The target is the polymerase beta nucleotidyltransferase domain-containing protein from Azospirillum, which may be shown here as a single domain, and the binder is a nanobody of 126 residues. Every structure and every outcome described here is computed; none is measured. Residue numbers run sequentially along each chain as shown, so the nanobody's numbers do not follow an antibody numbering scheme.

Target sequence: MDTAPQTRAAIAAFRQGAEAVFGSRLESILLFGSRSRDDYTDESDLDLAVILKDEPADPLEEADRVMDIAFVPTMEAGRIVQPFVWSARTLRTSQHPLIRTVREQGVPV

Starting nanobody sequence: QVQLVESGGGLVQAGGSLRLSCAVSGRTLRYYFIGWFRQAPGKEREFVATINWGGGETLYADSVKGRFTISRDTAKNMVFLQMNSLKIEDTALYYCAVLGTNYNYYSIDPEMAYYWGQGTQVTVSS

Predicted complex (target, then binder):
């Protein structure tokens, strides 16, 4: 598979930022598609889910952190990096269609 | 901890107008969609309108497009819903919610909301 250098750089920068921010809390980062909408293409967005080992006390704070991590890679890659964050327990147990897609189709990066 | 306080509900005749307000406290909002959902008796909670806090992008349910307008005042940490041309079927308990950042998943799905207000009743009479 031929991956654009900007795409690889954006994923690497995002991973580096997530490692710096979350440290040992970070379980994995999953790449997945956001193709539930008829007005998207896979080439338009990079959907990256940060999976944490622990249950965050303030999930909005974790959402803030991943948005901040995504900002620089988005600007440098010329593609939108759309970040998500969930606990490993939520990833395993949630019945929400989006999270089920991530659980079943997410690729570690 | 985030608190959401709705106000502005009441009794209004069909064709009338109301303006709902939602005061958000407890933290500075940054990237999130914030908006309105409603629940009529015996029905499930449904999406009405949301606005992205940062960029101001708006989304509306088809049933309210052209009649309702969502707006925000970032200095006051408030979100508003201007409801014009009200219909009897707009009668519901209206909730303010803080949602996620993704247009397609977080911005209209009540199961993905982080915080909810207590609700304000809107009753439209004939």

The site poses a mixed chemical problem. One part is a helical surface on which apolar residues, Leu60, Ala63, Met67 and Phe71, sit among acidic ones, Asp58, Glu61, Asp64 and Asp68. The other part is built from strands and their neighbors, with Gln82, Pro83, Phe84 and Trp86 near His96, Leu98 and Ile99. A binder has to cover the greasy patches without leaving the acidic groups poorly matched. Apolar side chains can do the first job, while positive charge or hydrogen bonding can do the second, and the question at each position is which need dominates. The starting nanobody is the first lead, and its placement on the target is not modelled with confidence.

## Variant 1: p.Tyr106Trp and p.Asp109Phe

Both replacements fall in CDR3: the aromatic Tyr106 becomes the larger Trp, and the acidic Asp109 becomes Phe. Together they are predicted to be damaging, and the starting design remains the current lead. Neither the old nor the new complex has a reliable modelled pose, so no contact can be assigned to either position. The result therefore has no structural explanation, and the two replacements cannot be separated.

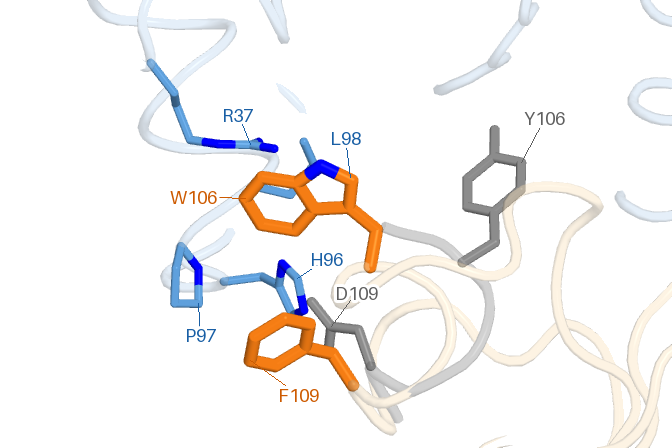
Close-up of p.Tyr106Trp and p.Asp109Phe, with the old binder laid onto the new pose, near target residues Arg37, His96, Pro97 and Leu98; the old side chains are gray, the new ones orange and the target's residues blue. Only one of the repeated predictions is pictured each time, with dashes for its possible hydrogen bonds; the text goes by what most predictions agree on, which may be fewer bonds.

## Variant 2: p.Tyr32Phe and p.Ser107Ala

Tyr32 in CDR1 loses its hydroxyl on becoming Phe, and Ser107 in CDR3 loses its own on becoming Ala. The pair is predicted to be advantageous, and both replacements are carried forward in the new current lead. The earlier pose is too uncertain to supply contacts for comparison. In the new one, Phe32 lies against the target's Leu60, Ala63 and Asp64, while Ala107 has no lasting contact. An apolar ring plausibly suits Leu60 and Ala63, but the gain belongs to the pair, since neither replacement is tested alone here.

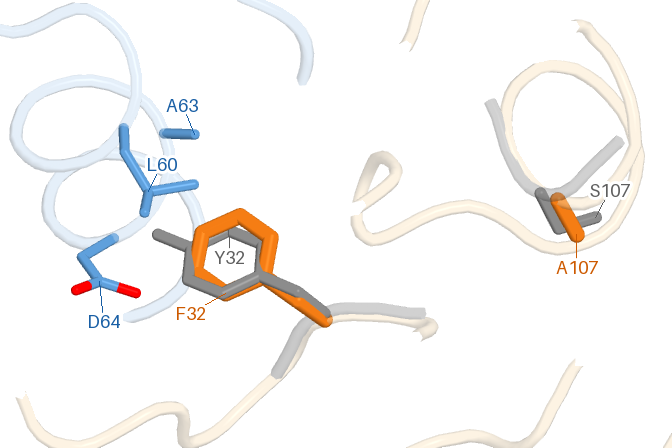
Close-up of p.Tyr32Phe and p.Ser107Ala, with target residues Leu60, Ala63 and Asp64.

## Variant 3: p.Tyr31Trp and p.Tyr103Lys

Tyr31 in CDR1 becomes the larger aromatic Trp, and Tyr103 in CDR3 becomes the positively charged Lys. The modelled interaction gets stronger, and both replacements join the current lead. Tyr31 contacts the target's Asp64, Met67 and Asp68 and hydrogen-bonds to Asp68. Trp31 keeps that hydrogen bond and the contacts with Asp64 and Met67, and it adds Phe71 in place of packing against Asp68. Binder Leu29 also gains a contact with Leu60. Tyr103 makes only slight contact with Gln82, and Lys103 makes none that persists. The broader apolar surface of Trp probably helps beside Met67 and Phe71, though the share due to Lys103 is unknown.

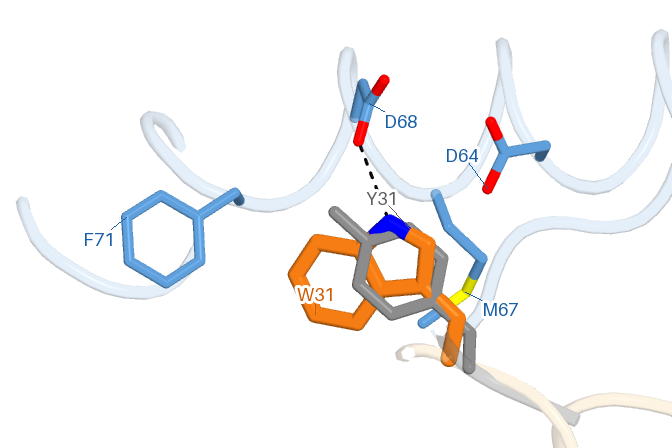
Close-up of p.Tyr31Trp, with target residues Asp64, Met67, Asp68 and Phe71.

## Variant 4: p.Trp31Arg and p.Tyr105Asp

Here the CDR1 Trp31 becomes a positively charged Arg, and the CDR3 Tyr105 becomes a negatively charged Asp. The combination is predicted to be damaging, so neither replacement is kept. Arg31 forms salt bridges with Asp64 and Asp68, hydrogen-bonds to the backbone of Asp64 and still touches Met67, but contact with Phe71 disappears. At the other position, Tyr105 hydrogen-bonds to Asp47 and packs against Phe84 and Leu98, whereas Asp105 holds no stable contact. Leu29 also loses Leu60. The new salt bridges apparently do not repay the apolar contact given up across the two positions, and the model does not say which replacement costs more.

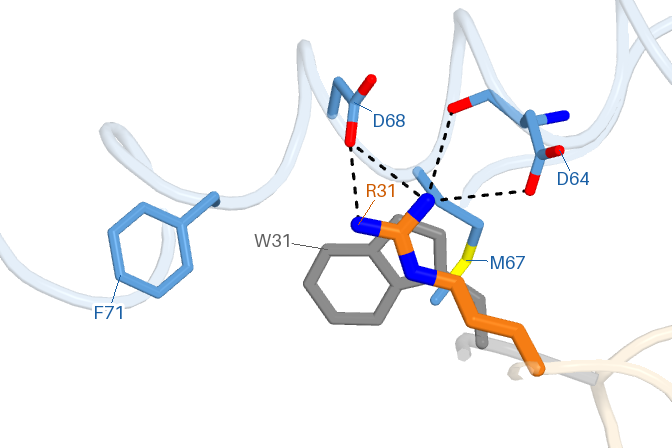
Close-up of p.Trp31Arg, with target residues Asp64, Met67, Asp68 and Phe71.

## Variant 5: p.Glu111Phe and p.Tyr115Lys

Two CDR3 positions change: acidic Glu111 becomes aromatic Phe, and aromatic Tyr115 becomes basic Lys. The pair is predicted to be tolerated, with almost no net change, and the current lead stays as it is. Residue 111 grazes His96 before and after. Tyr115 packs against Leu60, while Lys115 makes only marginal contact there. Around them, Val2 gains Leu60, Tyr114 gains Ala63, and Arg27 trades its packing on Leu60 for packing on Asp64, while Trp31 loses Asp64. These small gains and losses may roughly cancel.

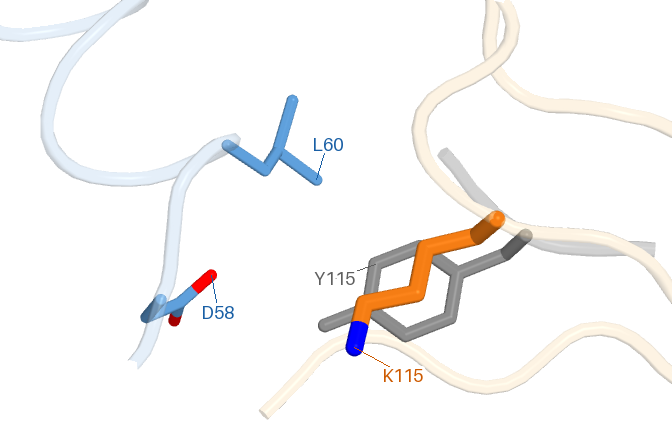
Close-up of p.Tyr115Lys, with target residues Asp58 and Leu60.

## Variant 6: p.Arg27Ile

Arg27, in CDR1, gives up its positive charge for the apolar side chain of Ile. This single replacement is predicted to be damaging and is not carried forward. Arg27 packs against Leu60 and forms salt bridges with the target's Glu61 and Asp64. Ile27 keeps the Leu60 contact but cannot form either salt bridge. Because nothing else changes, the result suggests that charge pairing matters at this acidic edge of the helical surface.

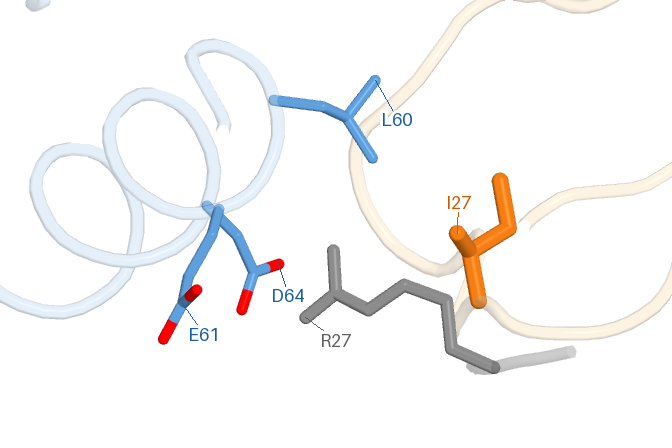
Close-up of p.Arg27Ile, with target residues Leu60, Glu61 and Asp64.

## Variant 7: p.Leu29Lys and p.Met112Ile

The CDR1 Leu29 becomes a charged Lys, and the CDR3 Met112 becomes Ile, which is also apolar but branched. The modelled interaction becomes far weaker, and the current lead is unchanged. In that lead, Leu29 lies against Leu60 and Met112 against His96. With both replaced, the complex no longer has a trustworthy placement, so the new contacts are unknown. Putting a charge where Leu29 meets Leu60 is a likely liability, but Met112Ile could contribute to the large loss as well.

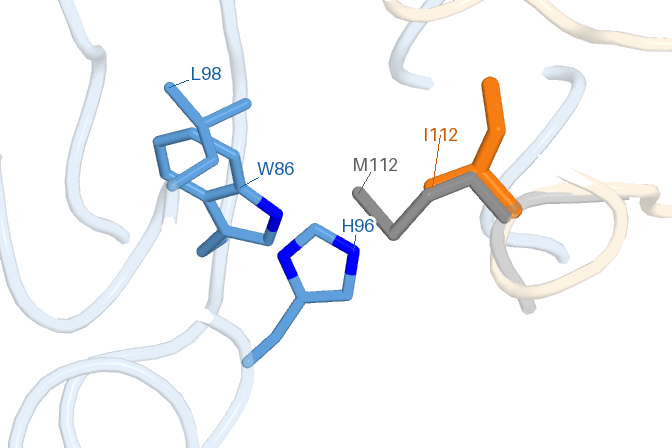
Close-up of p.Met112Ile, with the variant laid onto the earlier design's pose, near target residues Trp86, His96 and Leu98.

## Variant 8: p.Tyr106Val and p.Tyr114Arg

Both changes remove a CDR3 Tyr, leaving a small apolar Val at 106 and a basic Arg at 114. They are predicted to be strongly damaging together, and neither is retained. Tyr106 packs against Phe84 in the current lead, and Tyr114 covers Pro59 and Leu60. The model of the variant is too uncertain to show what replaces those contacts. Loss of aromatic surface at both places may be responsible, but the data do not divide the effect between them.

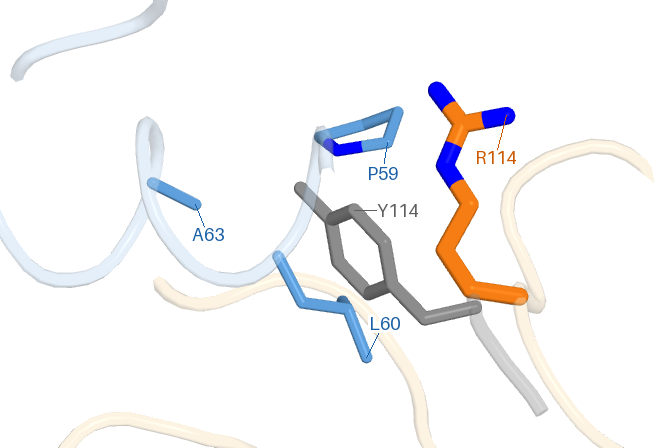
Close-up of p.Tyr114Arg, with target residues Pro59, Leu60 and Ala63.

## Variant 9: p.Tyr114Phe

Tyr114 in CDR3 keeps its aromatic ring but loses its hydroxyl. The replacement is predicted to be tolerated, leaving the interaction about where it was, and Tyr114 stays in the current lead. Phe114 retains packing on Pro59 and Leu60 and adds Ala63. Elsewhere, Tyr105 gains contact with Asp47 and Glu111 with His96. The ring seems to do most of the work here, since its contacts survive without the hydroxyl. The extra contacts bring no clear predicted benefit.

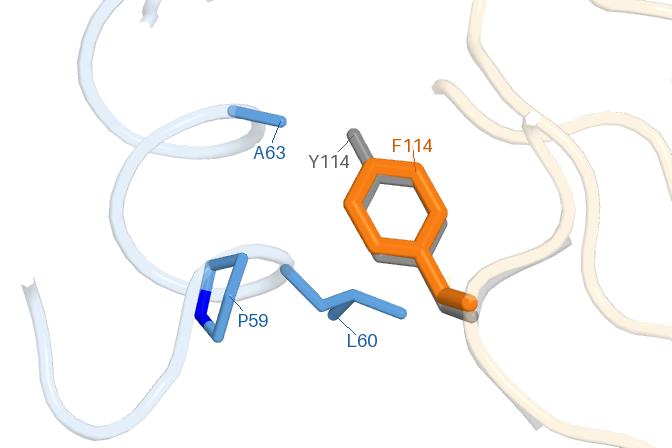
Close-up of p.Tyr114Phe, with target residues Pro59, Leu60 and Ala63.

## Variant 10: p.Arg27Leu and p.Met112Ser

At CDR1 position 27, Arg becomes the uncharged Leu; at CDR3 position 112, Met becomes the small, polar Ser. The predicted effect is a large loss, and both replacements are dropped. The current lead's Arg27 has its salt bridges with Glu61 and Asp64 and packs against Leu60, while Met112 packs against His96. The variant yields no dependable pose from which to read new contacts. Leu cannot supply the missing charge, and Ser offers much less apolar surface than Met, so either change may weaken the modelled complex.

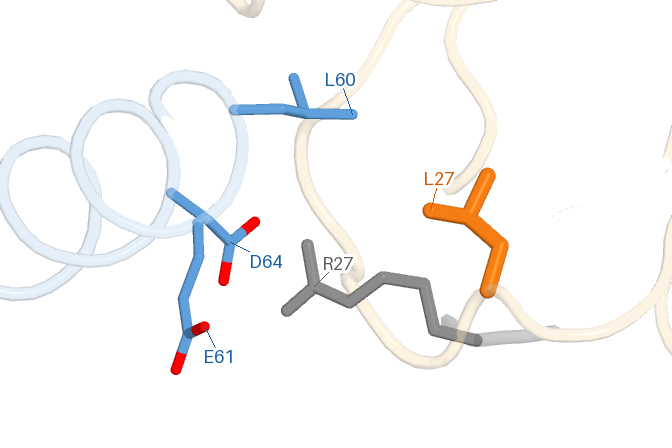
Close-up of p.Arg27Leu, with target residues Leu60, Glu61 and Asp64.

## Variant 11: p.Phe32Gln and p.Tyr115Asp

The aromatic Phe32 of CDR1 becomes the polar Gln, and Tyr115 of CDR3 becomes the acidic Asp. This pair is predicted to be damaging and leaves the current lead in place. Phe32 packs against Leu60, Ala63 and Asp64. Gln32 keeps contact with Leu60 and gains hydrogen bonds to that residue's backbone and to Asp64, but no longer packs against Ala63. Tyr115 loses its contact with Leu60 on becoming Asp, and Leu29 loses Leu60 too. Arg30 gains Asp64 and Asn102 gains Phe84. The polar gains probably fail to offset the reduced apolar cover around Leu60 and Ala63, with the two replacements unresolved.

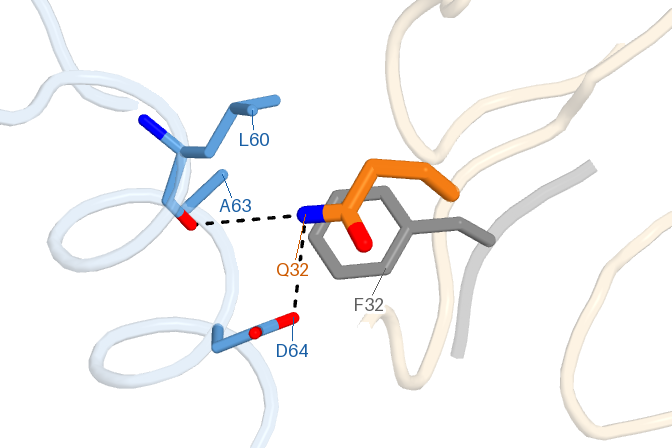
Close-up of p.Phe32Gln, with target residues Leu60, Ala63 and Asp64.

## Variant 12: p.Phe32Tyr

This CDR1 replacement restores the hydroxyl at position 32 while the rest of the current lead, including Ala107, stays the same. It is predicted to be severely damaging, and Phe32 is retained. The lead's contacts with Leu60, Ala63 and Asp64 can no longer be placed with confidence once Tyr is present. As a lone change, it ties the loss to position 32 in this background. The added polarity may be unwelcome beside Leu60 and Ala63, although the uncertain pose cannot confirm it.

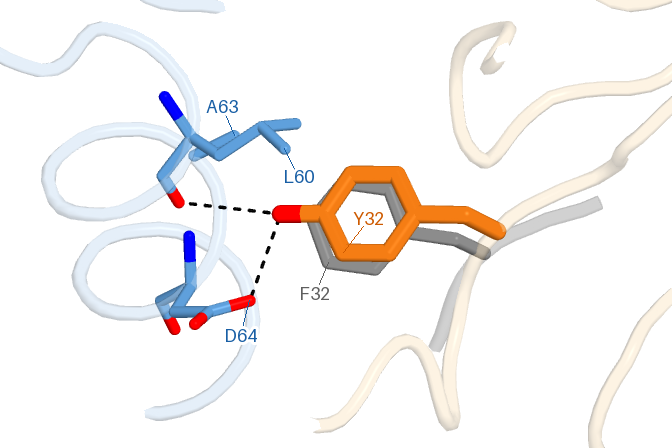
Close-up of p.Phe32Tyr, with target residues Leu60, Ala63 and Asp64.

## Variant 13: p.Tyr114Ser

Tyr114, in CDR3, becomes Ser, which keeps a hydroxyl but has no ring. The modelled interaction gets weaker, and the current lead does not change. Tyr114 packs against Pro59 and Leu60; Ser114 reaches only Leu60, and Leu29 loses its own contact with Leu60. The smaller side chain likely leaves too little apolar surface over this part of the target.

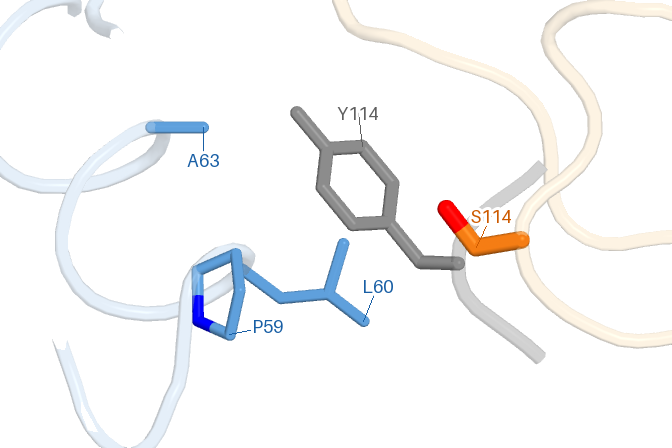
Close-up of p.Tyr114Ser, with target residues Pro59, Leu60 and Ala63.

## Variant 14: p.Thr101Ile

The CDR3 Thr101 becomes the wholly apolar Ile. The change is predicted to be damaging, and Thr101 remains. Thr101 packs against Met67; Ile101 keeps that contact and adds Pro83, while Tyr114 gains Ala63. On contacts alone the variant looks no poorer, so they do not explain the weaker prediction.

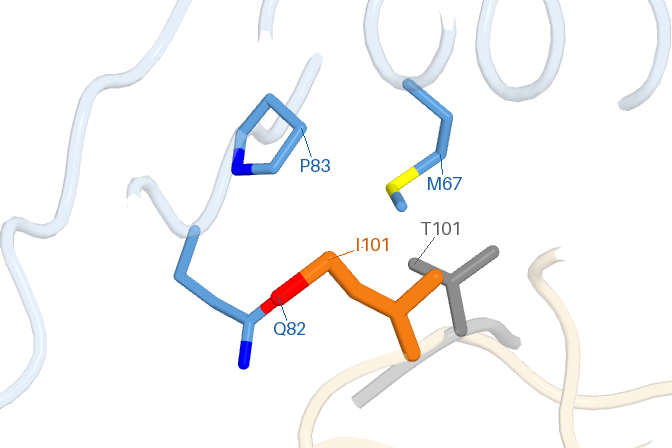
Close-up of p.Thr101Ile, with target residues Met67, Gln82 and Pro83.

## Variant 15: p.Thr101Met and p.Tyr106Phe

Two CDR3 residues become more apolar: Thr101 turns into Met, and Tyr106 loses its hydroxyl as Phe. Together they are predicted to be damaging and are not adopted. Met101 still packs against Met67, and Phe106 keeps Phe84 while adding Trp86. Tyr114 also gains Ala63. However, Arg27 loses Leu60, Arg30 loses a salt bridge with Asp68, and Asn102 loses a hydrogen bond to Gln82. Those polar losses may outweigh the added packing, but the responsible replacement cannot be identified.

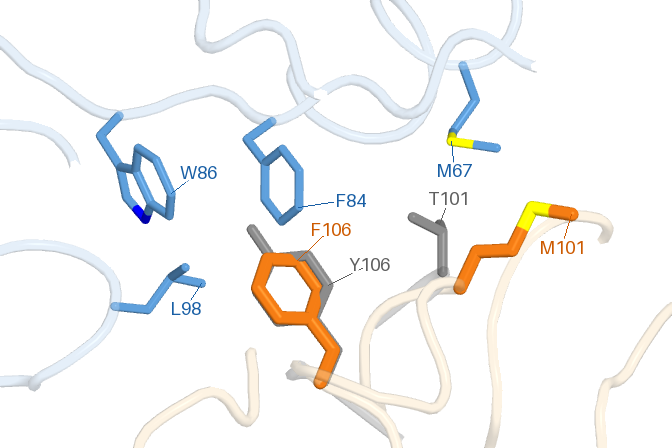
Close-up of p.Thr101Met and p.Tyr106Phe, with target residues Met67, Phe84, Trp86 and Leu98.

## Variant 16: p.Tyr106Leu

At CDR3 position 106, aromatic Tyr becomes the smaller, aliphatic Leu. This single replacement is predicted to be strongly advantageous, and Leu106 enters the current lead. Residue 106 packs against Phe84 both before and after. The differences lie nearby: Asn102 gains contact with Phe84, Glu111 with His96, and Met112 with Ile99. Leu may let the neighboring CDR3 residues settle more closely on the target, but its own unchanged contact does not account for so large a gain.

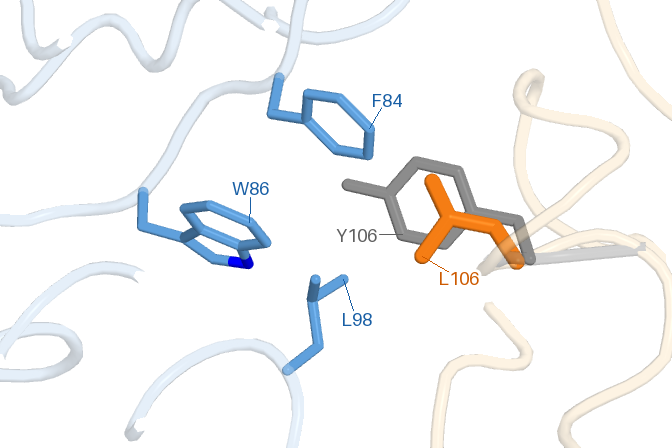
Close-up of p.Tyr106Leu, with target residues Phe84, Trp86 and Leu98.

## Variant 17: p.Phe32Tyr

The Phe-to-Tyr change in CDR1 is now made in the lead that carries Leu106. It is again predicted to be severely damaging, and Phe32 stays. This time the contacts can be read. Tyr32 still packs against Leu60, Ala63 and Asp64, and it adds hydrogen bonds to the backbones of Leu60 and Asp64 and to the Asp64 side chain. Leu29, however, loses Leu60. The extra hydrogen bonds evidently do not compensate in the model, perhaps because the hydroxyl is costly in a largely apolar setting.

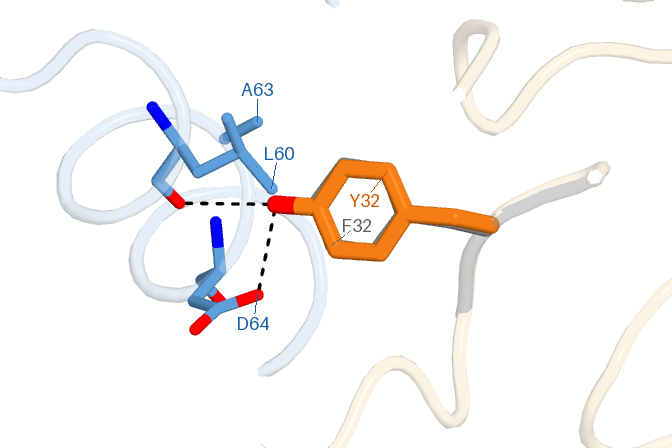
Close-up of p.Phe32Tyr, with target residues Leu60, Ala63 and Asp64.

## The final design and what the site favors

The best design is the lead from Variant 16, which differs from the start by p.Tyr31Trp, p.Tyr32Phe, p.Tyr103Lys, p.Tyr106Leu and p.Ser107Ala. Its predicted interaction is far stronger than that of the start, and its interface is modelled with confidence.

Final nanobody sequence: QVQLVESGGGLVQAGGSLRLSCAVSGRTLRWFFIGWFRQAPGKEREFVATINWGGGETLYADSVKGRFTISRDTAKNMVFLQMNSLKIEDTALYYCAVLGTNKNYLAIDPEMAYYWGQGTQVTVSS

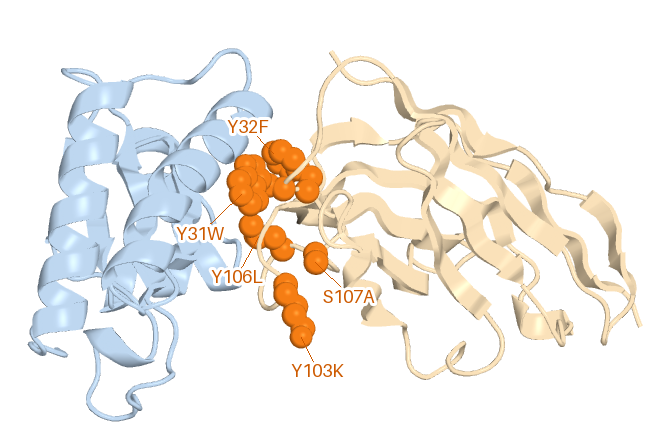
The whole final complex, with the target pale blue, the binder pale orange and the side chains that differ from the start shown as orange spheres.

For the helical surface, the predictions favor an apolar CDR1 with a positive charge at its edge. Phe32 is the clearest case: Tyr is strongly unfavorable there in two backgrounds, and Gln fares poorly alongside a second change. Trp31 covers Asp64 and Met67 and hydrogen-bonds to Asp68, while Arg in its place does worse in a pair. Position 27 calls for Arg, which in the final model pairs with Asp58 and Glu61; Ile alone weakens the prediction. Leu29 belongs against Leu60, and Lys there is a probable risk, tested only in a pair.

From CDR3, position 114 favors an aromatic ring over Pro59 and Leu60, with Tyr and Phe about equal and Ser worse. On the strand side, Leu106 against Phe84 gives the largest isolated gain, whereas Trp, Val and Phe all appear in unfavorable pairs. Tyr105, on Phe84 and Leu98, and Met112, on Trp86, His96 and Ile99, are best kept, though their replacements are never tested alone. Thr101 is also best kept, since Ile is worse despite added contacts. Asn102 and Asp109 supply hydrogen bonds to Gln82 and His96. Positions 111 and 115 seem more permissive, as Phe and Lys are tolerated there together.

The general lesson is to match the apolar patches first, keep positive charge where it meets the acidic edge, and avoid trading apolar cover for new hydrogen bonds or salt bridges. Whether any of these nanobodies binds in reality remains unknown.